# Reading a nanobody interface, one step at a time

Our starting design is a 124-residue nanobody, modelled against a DUF1491 domain-containing protein from Alphaproteobacteria.

Target sequence, possibly one domain of the protein: MLVAGDRLPTHIWIDAHLKRCSVEGIPAVIINSGEKMGGTVLLKIYQVGVGCRLMSQMRDLDGNLSWYPAHREEVIDEYNADEYIKKSIDRDPDLWVMEIESRDGTVPVDGL

Starting nanobody: QVQLQESGGGLVQAGGSLRLSCTVSGRTDDIYVSGWFRQAAGKGREFVAAMLWEYDKTYHTDSVKGRFTISKDSAKNTMYLQMNSLKPEDTAVYYCAHSPSVVSFLRESGYDNWGQGTQVTVSS

Modelled complex:
């Protein structure tokens, strides 16, 4: 058994990243609260003048965190992003959704 | 729409091998993640393996790691499940599935399109 310092309950991970965004002056909000301990995270990254990226959190069985675009079309308009988010929440009530507004497309999220 | 057809199932002795194929037709530009699930008699459909096509990233459930390998042939719009060292507990109907979204890909509910299934029977 490895010493696991990198596996946070999802709600703790979310709270830590919201605080990091707040400290850095980056608007962020929880759109949907999912399962506290092991819910997966979907990020809506909104960039004014560009569009939205939806990034899905993916953990392997060893707990390694990776992010992938939720769809092949990485940048979509906000209306379609919000419709996708609604559908995703309906399909998976354990899903967390967090929105971050980024000026340059970067976000202070671990693994991104 | 996307249509899926599995093939390659059958009867095999324990320790043997089979390769399942999943051929995709229709609007193939909607394929982003593909998966294999299986359903043993009297049980629910469970995750076996998945692949993100654009990234060649694969995932396997613990009970099949090292024995099953998911792969693709993009030119043929075909996904494969190579099943080696088969055990009687692998007996099930195997389904392939596709989704334009990777969200919840380890769950049945994460997939939009399903094949009809192919029976795999592993005799002791």
């Amino acid at each position: 058994m490895l010493v696991a310092g990198d596996r946070l309950p999802t709600h703790i991970w979310i709270d830590a990243h919201l605080k990091r965004c707040s400290v850095e002056g980056i608007p962020a909000v929880i759109i949907n609260s999912g399962e506290k301990m092991g819910g997966t995270v979907l990020l809506k990254i909104y960039q004014v003048g560009v569009g939205c990226r939806l990034m899905s959190q993916m953990r392997d069985l060893d707990g390694n965190l990776s992010w992938y675009p939720a769809h092949r079309e990485e940048v979509i308009d906000e209306y379609n992003a919000d419709e996708y988010i609604k559908k995703s929440i309906d399909r998976d009530p354990d899903l967390w959704v967090m929105e971050i507004e980024s000026r340059d497309g970067t976000v202070p999220v671990d693994g991104l | 729409q996307v249509q899926l057809q599995e093939s390659g199932g059958g009867l095999v002795q324990a320790g043997g091998s089979l390769r399942l194929s999943c051929t995709v037709s229709g609007r193939t530009d909607d394929i982003y993640v593909s998966g294999w699930f299986r359903q043993a008699a009297g049980k629910g459909r469970e995750f076996v393996a998945a692949m993100l096509w654009e990234y060649d990233k694969t995932y396997h459930t613990d009970s099949v790691k090292g024995r099953f390998t998911i792969s693709k042939d993009s030119a043929k719009n075909t996904m494969y499940l190579q099943m080696n060292s088969l055990k009687p507990e692998d007996t099930a109907v195997y389904y392939c599935a596709h989704s334009p979204s990777v969200v919840s890909f380890l769950r049945e509910s994460g997939y939009d399109n399903w094949g009809q299934g192919t029976q795999v029977t592993v005799s002791s």

Residues are numbered sequentially along each chain, without an antibody numbering scheme. All structures and outcomes here come from computation, and none has been measured at the bench.

The nanobody engages with all three binding loops. CDR1 lies along target residues Pro69 to Arg72, and CDR2 covers the target's Met58 and Tyr68. CDR3 reaches from that patch past the target's Leu42 and Leu95 to its charged Arg91, Asp92 and Asp94. Each step alters the current lead, the best design so far.

## Step 1

Q: Binder Tyr55 rests against target Tyr68 and Pro69, and binder Phe105 against target Met58. What do p.Tyr55Thr and p.Phe105Tyr do?

A: The pair is predicted to be helpful and becomes the current lead. Thr55 makes no lasting contact, while Tyr105 keeps Met58 and hydrogen-bonds to the backbone of target Arg59. Binder Lys57 now meets target Tyr68, and binder Tyr59 shifts from target Met58 to Arg59. The added hydroxyl plausibly helps, though neither substitution is isolated.

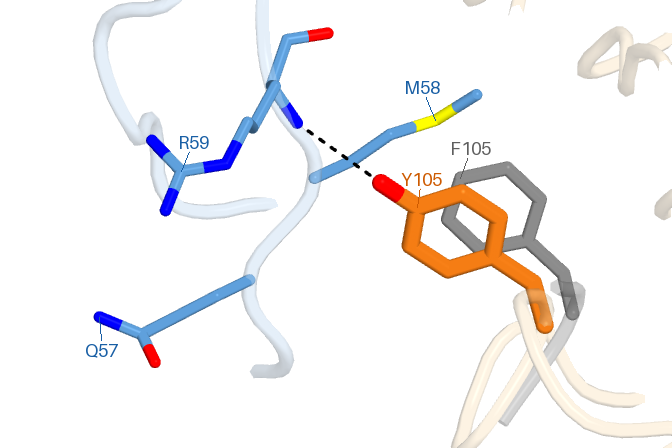
p.Phe105Tyr beside target Gln57, Met58 and Arg59, with the old side chain gray, the new one orange and target residues blue. In every panel, a dashed line is a polar contact in that particular model; the text counts only contacts that most of the models share.

## Step 2

Q: Binder Ile31 makes a backbone hydrogen bond to target Arg72, and binder Ser101 touches target His71. How do p.Ile31Val and p.Ser101Asn fare?

A: The variant is predicted to bind much more weakly, and no reliable pose emerges. Valine could offer the same backbone bond, so suspicion leans toward the larger Asn101.

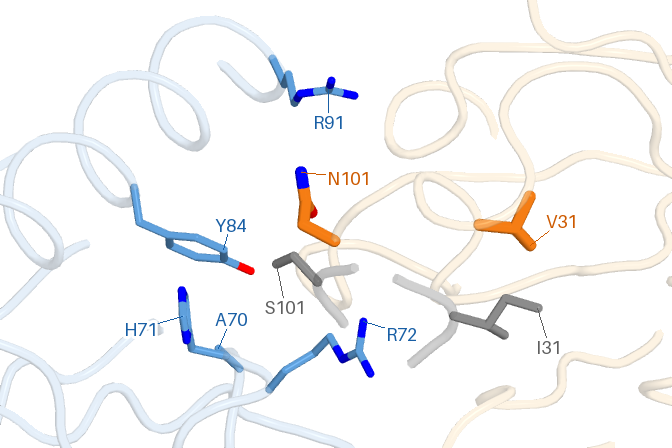
p.Ile31Val and p.Ser101Asn near target Ala70, His71 and Arg72.

## Step 3

Q: Binder Tyr32 spans target Pro69 to Arg72 and hydrogen-bonds to the Pro69 backbone. Binder Leu52 covers target Met58 and Tyr68, while binder Pro100 grazes target Ala70 to Arg72. What follows from p.Tyr32Gln, p.Leu52Ser and p.Pro100Gly?

A: The trio is predicted to be very harmful, leaving the placement uncertain. Losing two nonpolar surfaces while loosening CDR3 could explain it, but the blame cannot be divided.

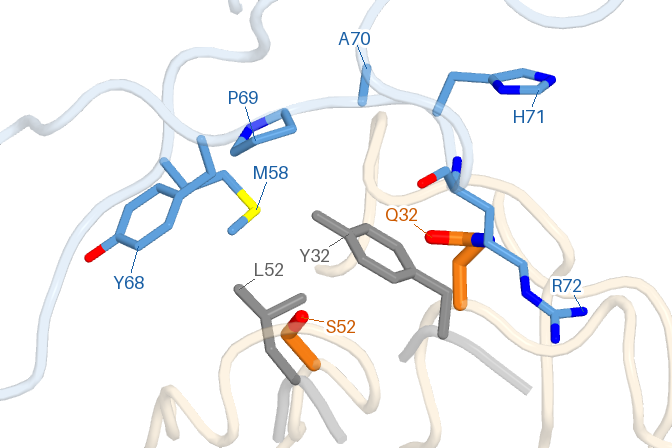
p.Tyr32Gln and p.Leu52Ser with target Met58, Tyr68 and Pro69 to Arg72.

## Step 4

Q: Binder Lys57 contacts target Met58, Asp60, Tyr68 and the Arg59 backbone. Binder Ser104 hydrogen-bonds to target Asp92. What about p.Lys57Asp with p.Ser104Ala?

A: This design is predicted to bind more weakly. Asp57 retains only Tyr68, now with a hydrogen bond, and Ala104 touches target Arg91 instead of Asp92. Binder Val102 and Val103 pick up target Met58 and Ser88, respectively. Those gains apparently cannot offset the lost hydroxyl, the negative charge placed near Asp60, or both.

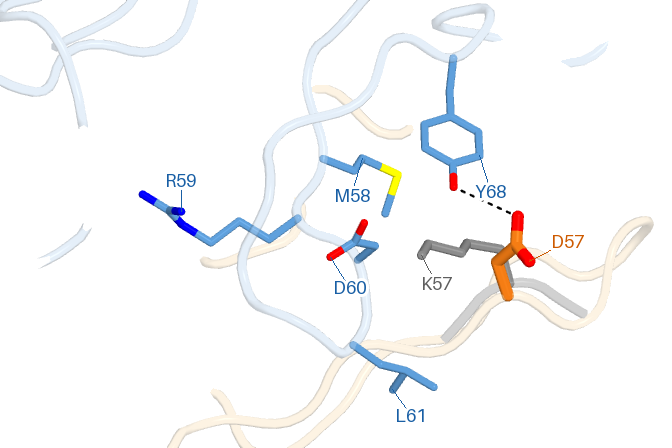
p.Lys57Asp among target Met58, Arg59, Asp60 and Tyr68.

## Step 5

Q: Binder Ser101 sits against target His71. What does p.Ser101Asn do alone?

A: By itself it is predicted to be very harmful, with no dependable binding pose. It is therefore enough to account for step 2, leaving Val31 unjudged. The site may be too snug for an amide.

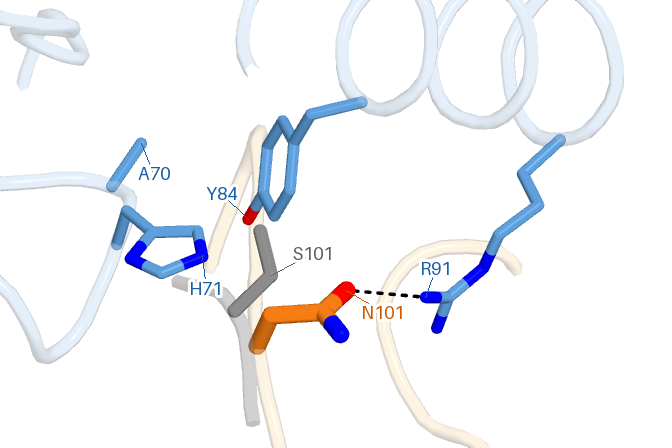
p.Ser101Asn near target Ala70, His71 and Tyr84.

## Step 6

Q: Binder Ile31 bonds through its backbone to target Arg72, binder Ser101 meets target His71, and binder Arg107 forms salt bridges with target Asp92 and Asp94. What comes of p.Ile31Val, p.Ser101Gly and p.Arg107Gly?

A: Much weaker binding is predicted, and the complex is unresolved. Removing the positive charge opposite two aspartates is a likely cost, and two new glycines may make CDR3 too flexible.

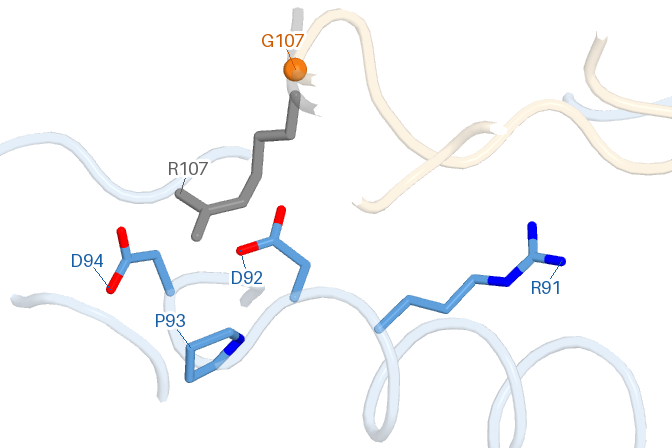
p.Arg107Gly, overlaid on the earlier design's pose, near target Asp92 and Asp94.

## Step 7

Q: Binder Ser104 hydrogen-bonds to target Asp92, while binder Tyr105 holds target Met58 and the Arg59 backbone. How does the design take p.Ser104Asn and p.Tyr105Glu?

A: Together they are predicted to be strongly harmful, and no trustworthy arrangement appears. Glutamate is probably a poor partner for methionine, and asparagine may not reproduce serine's short hydrogen bond.

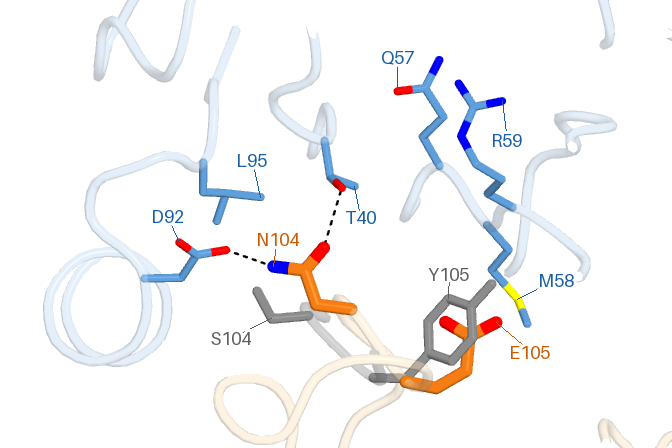
p.Ser104Asn and p.Tyr105Glu with target Met58, Arg59 and Asp92.

## Step 8

Q: Binder Tyr111 only brushes target Arg91. What is the effect of p.Tyr111His?

A: The nanobody is predicted to bind far more weakly, without a well-defined pose. Target contacts do not explain this. Perhaps the tyrosine supports the shape of CDR3 from within.

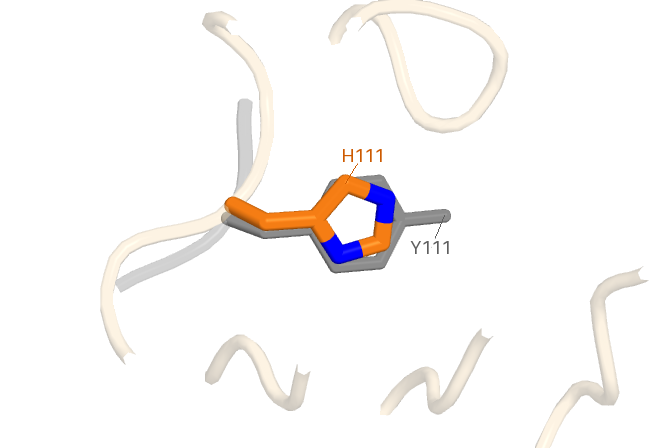
p.Tyr111His, with no target residue close enough to be drawn.

## Step 9

Q: Binder Asp30 skims target Arg72, and binder Thr58 skims target Met58, Arg59 and Leu61. Binder Tyr105 engages target Met58 and the Arg59 backbone. What happens with p.Asp30Asn, p.Thr58His and p.Tyr105Phe?

A: The set is predicted to be very harmful, and its docking is uncertain. Phenylalanine lacks the hydroxyl for the Arg59 bond, but the starting design accommodated it, so the other substitutions may well contribute.

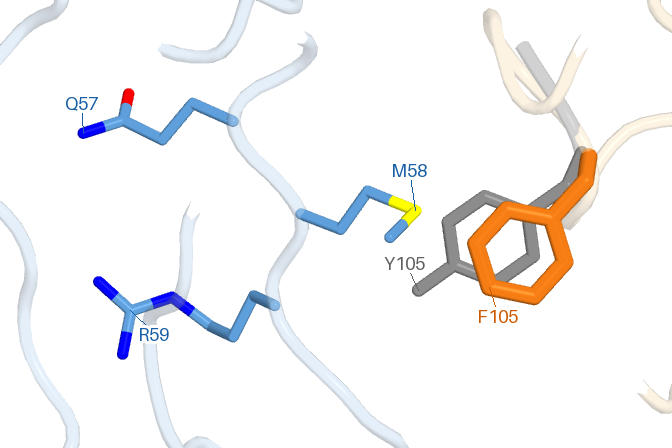
p.Tyr105Phe beside target Gln57, Met58 and Arg59.

## Step 10

Q: Binder Tyr32 lies along target Pro69 to Arg72, and binder Val103 nestles against target Leu42 and Leu95. Where do p.Tyr32Asp and p.Val103Pro take us?

A: They take us to far weaker predicted binding and no credible pose. Aspartate cannot supply the ring's broad surface, and proline may bend CDR3 away from the leucines. Either could suffice.

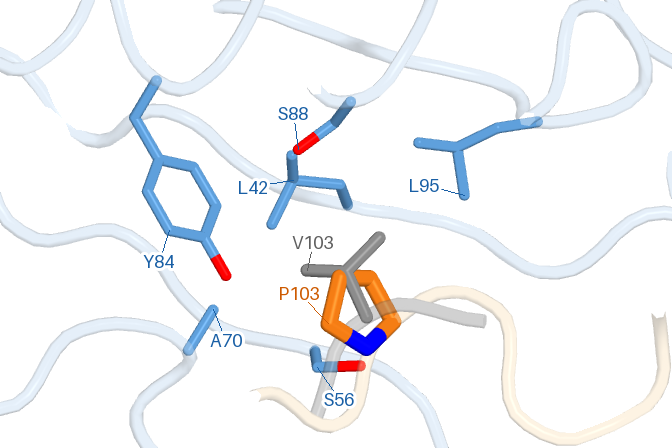
p.Val103Pro near target Leu42, Tyr84 and Leu95.

## Step 11

Q: Binder Tyr105 leans on target Met58 and bonds to the backbone of target Arg59. How does p.Tyr105Ser compare?

A: This single change is predicted to be very harmful, yielding no settled complex. Serine keeps a hydroxyl but is probably too short to reach Arg59 or cover Met58, which suggests that the ring matters.

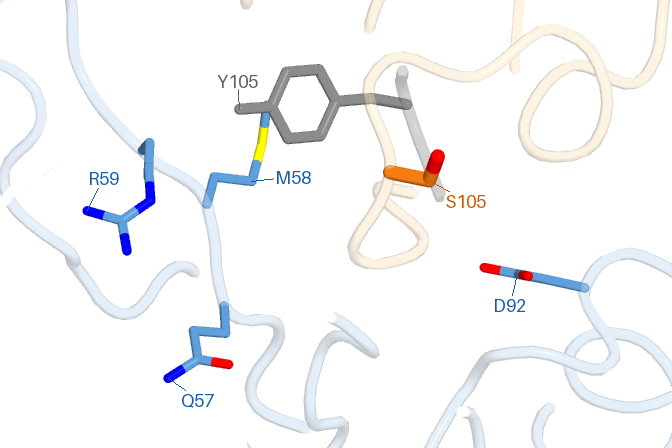
p.Tyr105Ser with target Gln57, Met58 and Arg59.

## Step 12

Q: Binder Tyr32 covers target Pro69 to Arg72, binder Ser101 touches target His71, and binder Gly110 lightly meets target Arg91. What do p.Tyr32Val, p.Ser101Ile and p.Gly110Glu bring?

A: The result is predicted to bind much more weakly, with its orientation in doubt. Valine gives up tyrosine's reach, and isoleucine may crowd position 101. Any attraction between Glu110 and Arg91 apparently falls short.

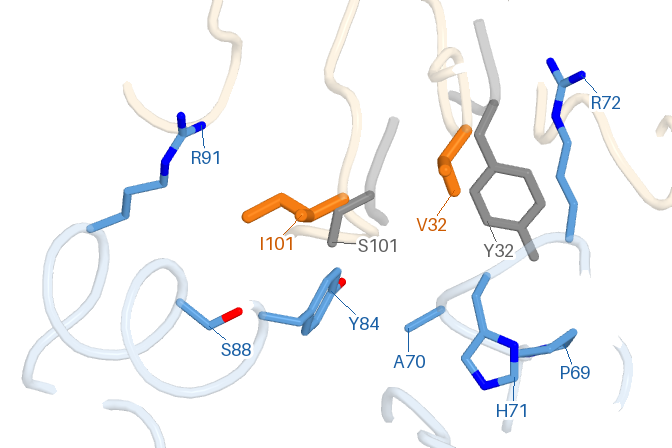
p.Tyr32Val and p.Ser101Ile near target Pro69, Ala70, His71 and Arg72.

## Step 13

Q: Binder Ser104 is hydrogen-bonded to target Asp92. What does p.Ser104Arg make of that site?

A: It is predicted to be severely harmful, and no convincing pose remains. Although arginine complements aspartate in charge, it may be too bulky here and could be repelled by target Arg91. Alongside the alanine and asparagine variants, this suggests a need for a small hydrogen-bond donor.

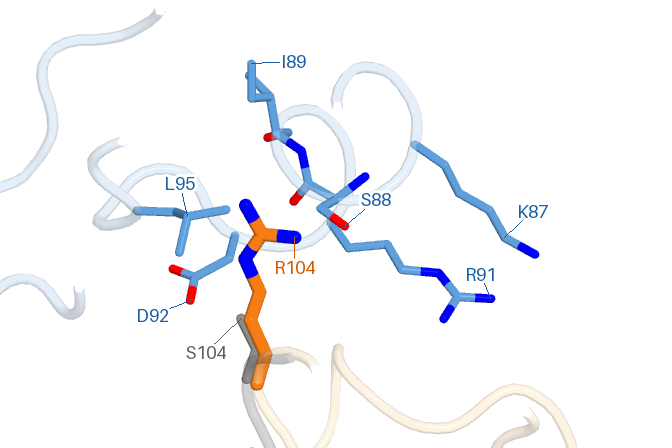
p.Ser104Arg, overlaid on the earlier design's pose, near target Ser88, Arg91 and Asp92.

## Step 14

Q: Binder Ile31 has a backbone bond to target Arg72, and binder Ala50 just reaches target Met58. What is the verdict on p.Ile31Gln and p.Ala50Trp?

A: The pair is predicted to bind far more weakly. Gln31 keeps the backbone bond and Trp50 presses against Met58, while binder Val102 gains Met58 and a backbone bond to target Ser56. However, binder Leu52 loses Met58 and binder Tyr59 loses target Arg59. Tryptophan may be displacing useful neighbors, though glutamine's share is unknown.

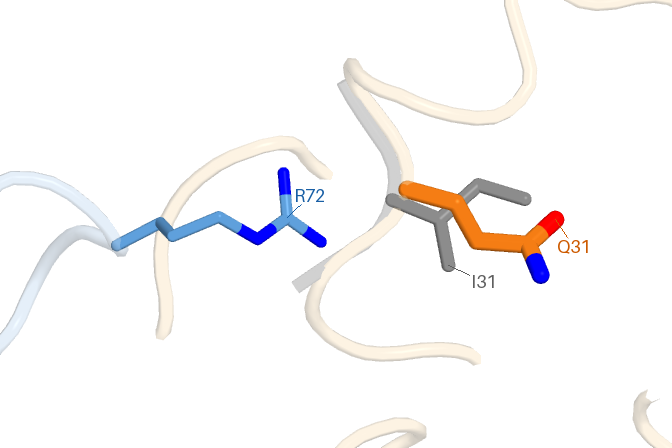
p.Ile31Gln beside target Arg72.

## Step 15

Q: Binder Thr58 is at the fringe of target Met58, Arg59 and Leu61, and binder Ser101 adjoins target His71. How do p.Thr58Ser and p.Ser101Lys turn out?

A: A large harmful effect is predicted, with no clear binding mode. The long, charged lysine is the likelier cause, given that even asparagine fares poorly at 101.

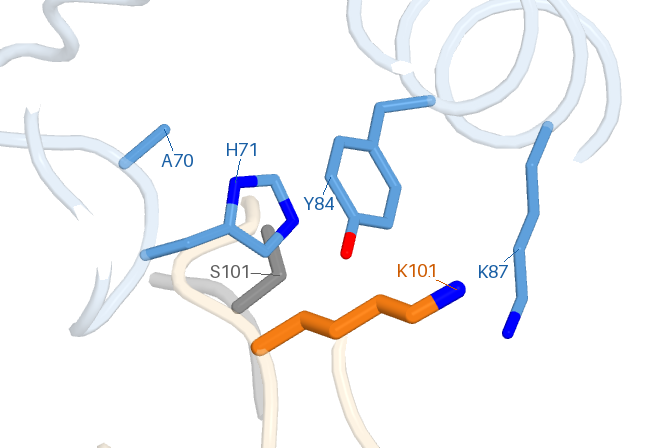
p.Ser101Lys, overlaid on the earlier design's pose, near target His71, Tyr84 and Lys87.

## Step 16

Q: Binder Pro100 grazes target Ala70 to Arg72. Binder Ser109 hydrogen-bonds to the backbone of target Arg91, a residue that binder Gly110 brushes. What results from p.Pro100Leu, p.Ser109Ile and p.Gly110Ala?

A: Binding is predicted to be much weaker, and the nanobody cannot be placed reliably. Isoleucine has no hydroxyl to offer Arg91, and the other changes may reshape the loop.

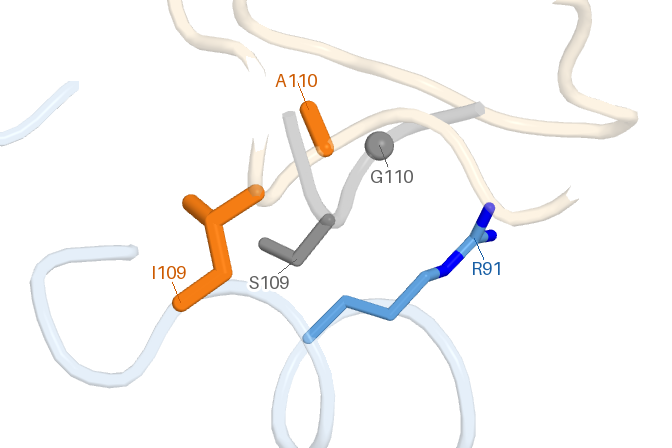
p.Ser109Ile and p.Gly110Ala beside target Arg91.

## Step 17

Q: Binder Arg107 forms salt bridges with target Asp92 and Asp94. What does p.Arg107Lys do?

A: The variant is predicted to bind more tightly and takes over as the current lead. Lys107 keeps both salt bridges, and binder Lys57 gains a hydrogen bond to target Tyr68. Lysine's compact charged tip may fit better, but the nearly unchanged local contacts leave the reason open.

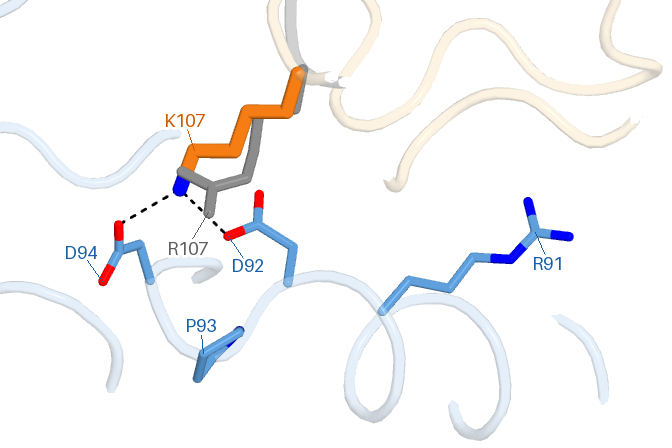
p.Arg107Lys with target Asp92, Pro93 and Asp94.

## Step 18

Q: Binder Leu52 rests on target Met58 and Tyr68, binder Ser101 now hydrogen-bonds to the backbone of target Ala70, and binder Gly110 skims target Arg91. What about p.Leu52Asn, p.Ser101Gly and p.Gly110Arg?

A: These are predicted to be very harmful, leaving no pose to trust. Plausible costs include a polar amide on a nonpolar patch, the lost serine hydroxyl, and a positive charge beside Arg91.

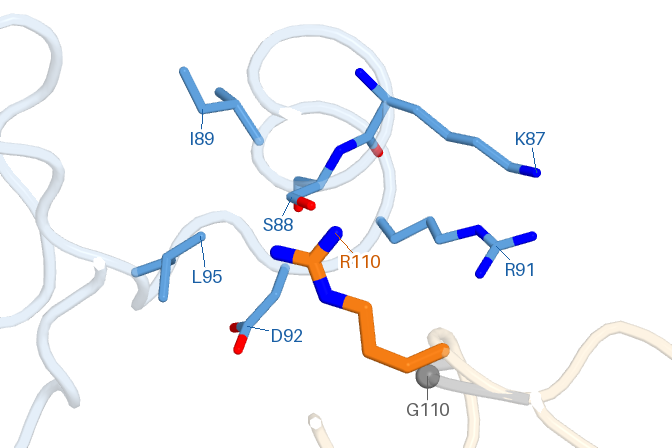
p.Gly110Arg, overlaid on the earlier design's pose, near target Lys87, Ser88 and Arg91.

## Step 19

Q: Binder Tyr59 lies against target Arg59, and binder Pro100 grazes target Ala70 to Arg72. Binder Val102 touches target Ala70 and shares a backbone hydrogen bond with it. How do p.Tyr59Glu, p.Pro100Thr and p.Val102Leu fare?

A: The combination is predicted to be helpful and becomes the current lead. Glu59 adds a hydrogen bond to the Arg59 backbone, and Thr100 stays peripheral. Leu102 keeps the Ala70 bond while extending to target Ser56, Met58 and Tyr68. Binder Lys57 loses its hydrogen bond to Tyr68, and binder Asp112 loses a salt bridge to target Lys87. Fuller nonpolar packing may outweigh these losses, although no substitution can be credited alone.

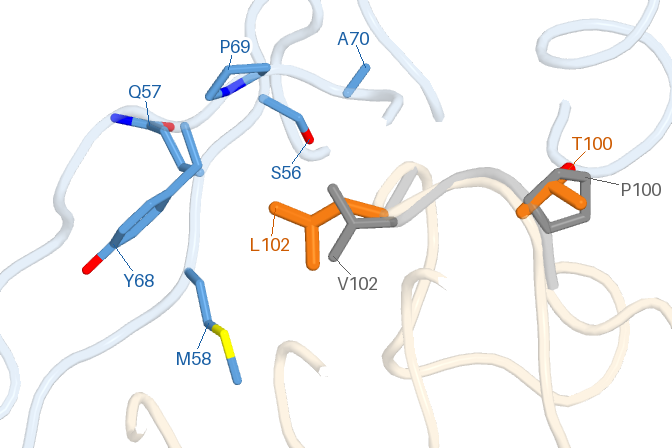
p.Val102Leu and p.Pro100Thr with target Ser56, Met58, Tyr68 and Ala70.

## What this target wants

The best design overall comes from step 19 and carries p.Tyr55Thr, p.Tyr59Glu, p.Pro100Thr, p.Val102Leu, p.Phe105Tyr and p.Arg107Lys. It is predicted to bind much more tightly than the start, with a confidently modelled interface.

Final nanobody: QVQLQESGGGLVQAGGSLRLSCTVSGRTDDIYVSGWFRQAAGKGREFVAAMLWETDKTEHTDSVKGRFTISKDSAKNTMYLQMNSLKPEDTAVYYCAHSTSLVSYLKESGYDNWGQGTQVTVSS

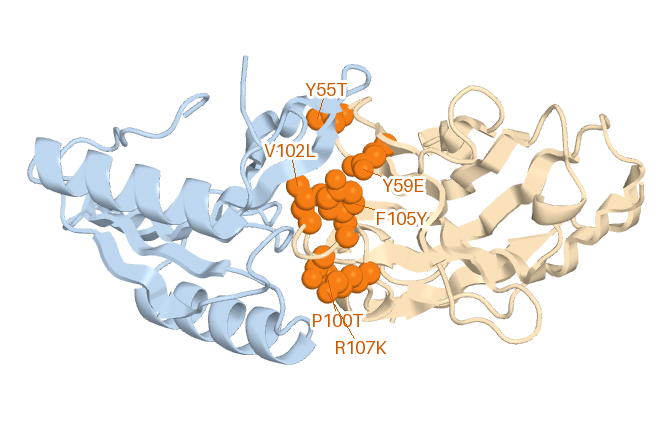
The whole final complex, with the target pale blue, the binder pale orange and side chains that differ from the start as orange spheres.

The predictions favor nonpolar cover for the target's Met58 and Tyr68, supplied by binder Leu52, Leu102 and an aromatic ring at 105, with binder Val103 against target Leu42 and Leu95. They retain binder Tyr32 along target Pro69 to Arg72, where binder Glu54 and the backbones of Asp29 and Ile31 hold the arginine. Binder Glu59 and Tyr105 both bond to the target's Arg59 backbone, and binder Lys57 lies against target Tyr68.

On the charged side, they favor a positive residue at binder 107, preferably lysine, facing target Asp92 and Asp94, with binder Asp112 opposite target Arg91. Small hydroxyl side chains suit binder positions 101, 104 and 109.

The clearest things to avoid, each predicted to be very harmful alone, are asparagine at binder 101, arginine at 104, serine at 105 and histidine at 111. Tryptophan at binder 50 and replacements for its Tyr32, Leu52 or Gly110 also look unfavorable, though that evidence comes only from combined substitutions.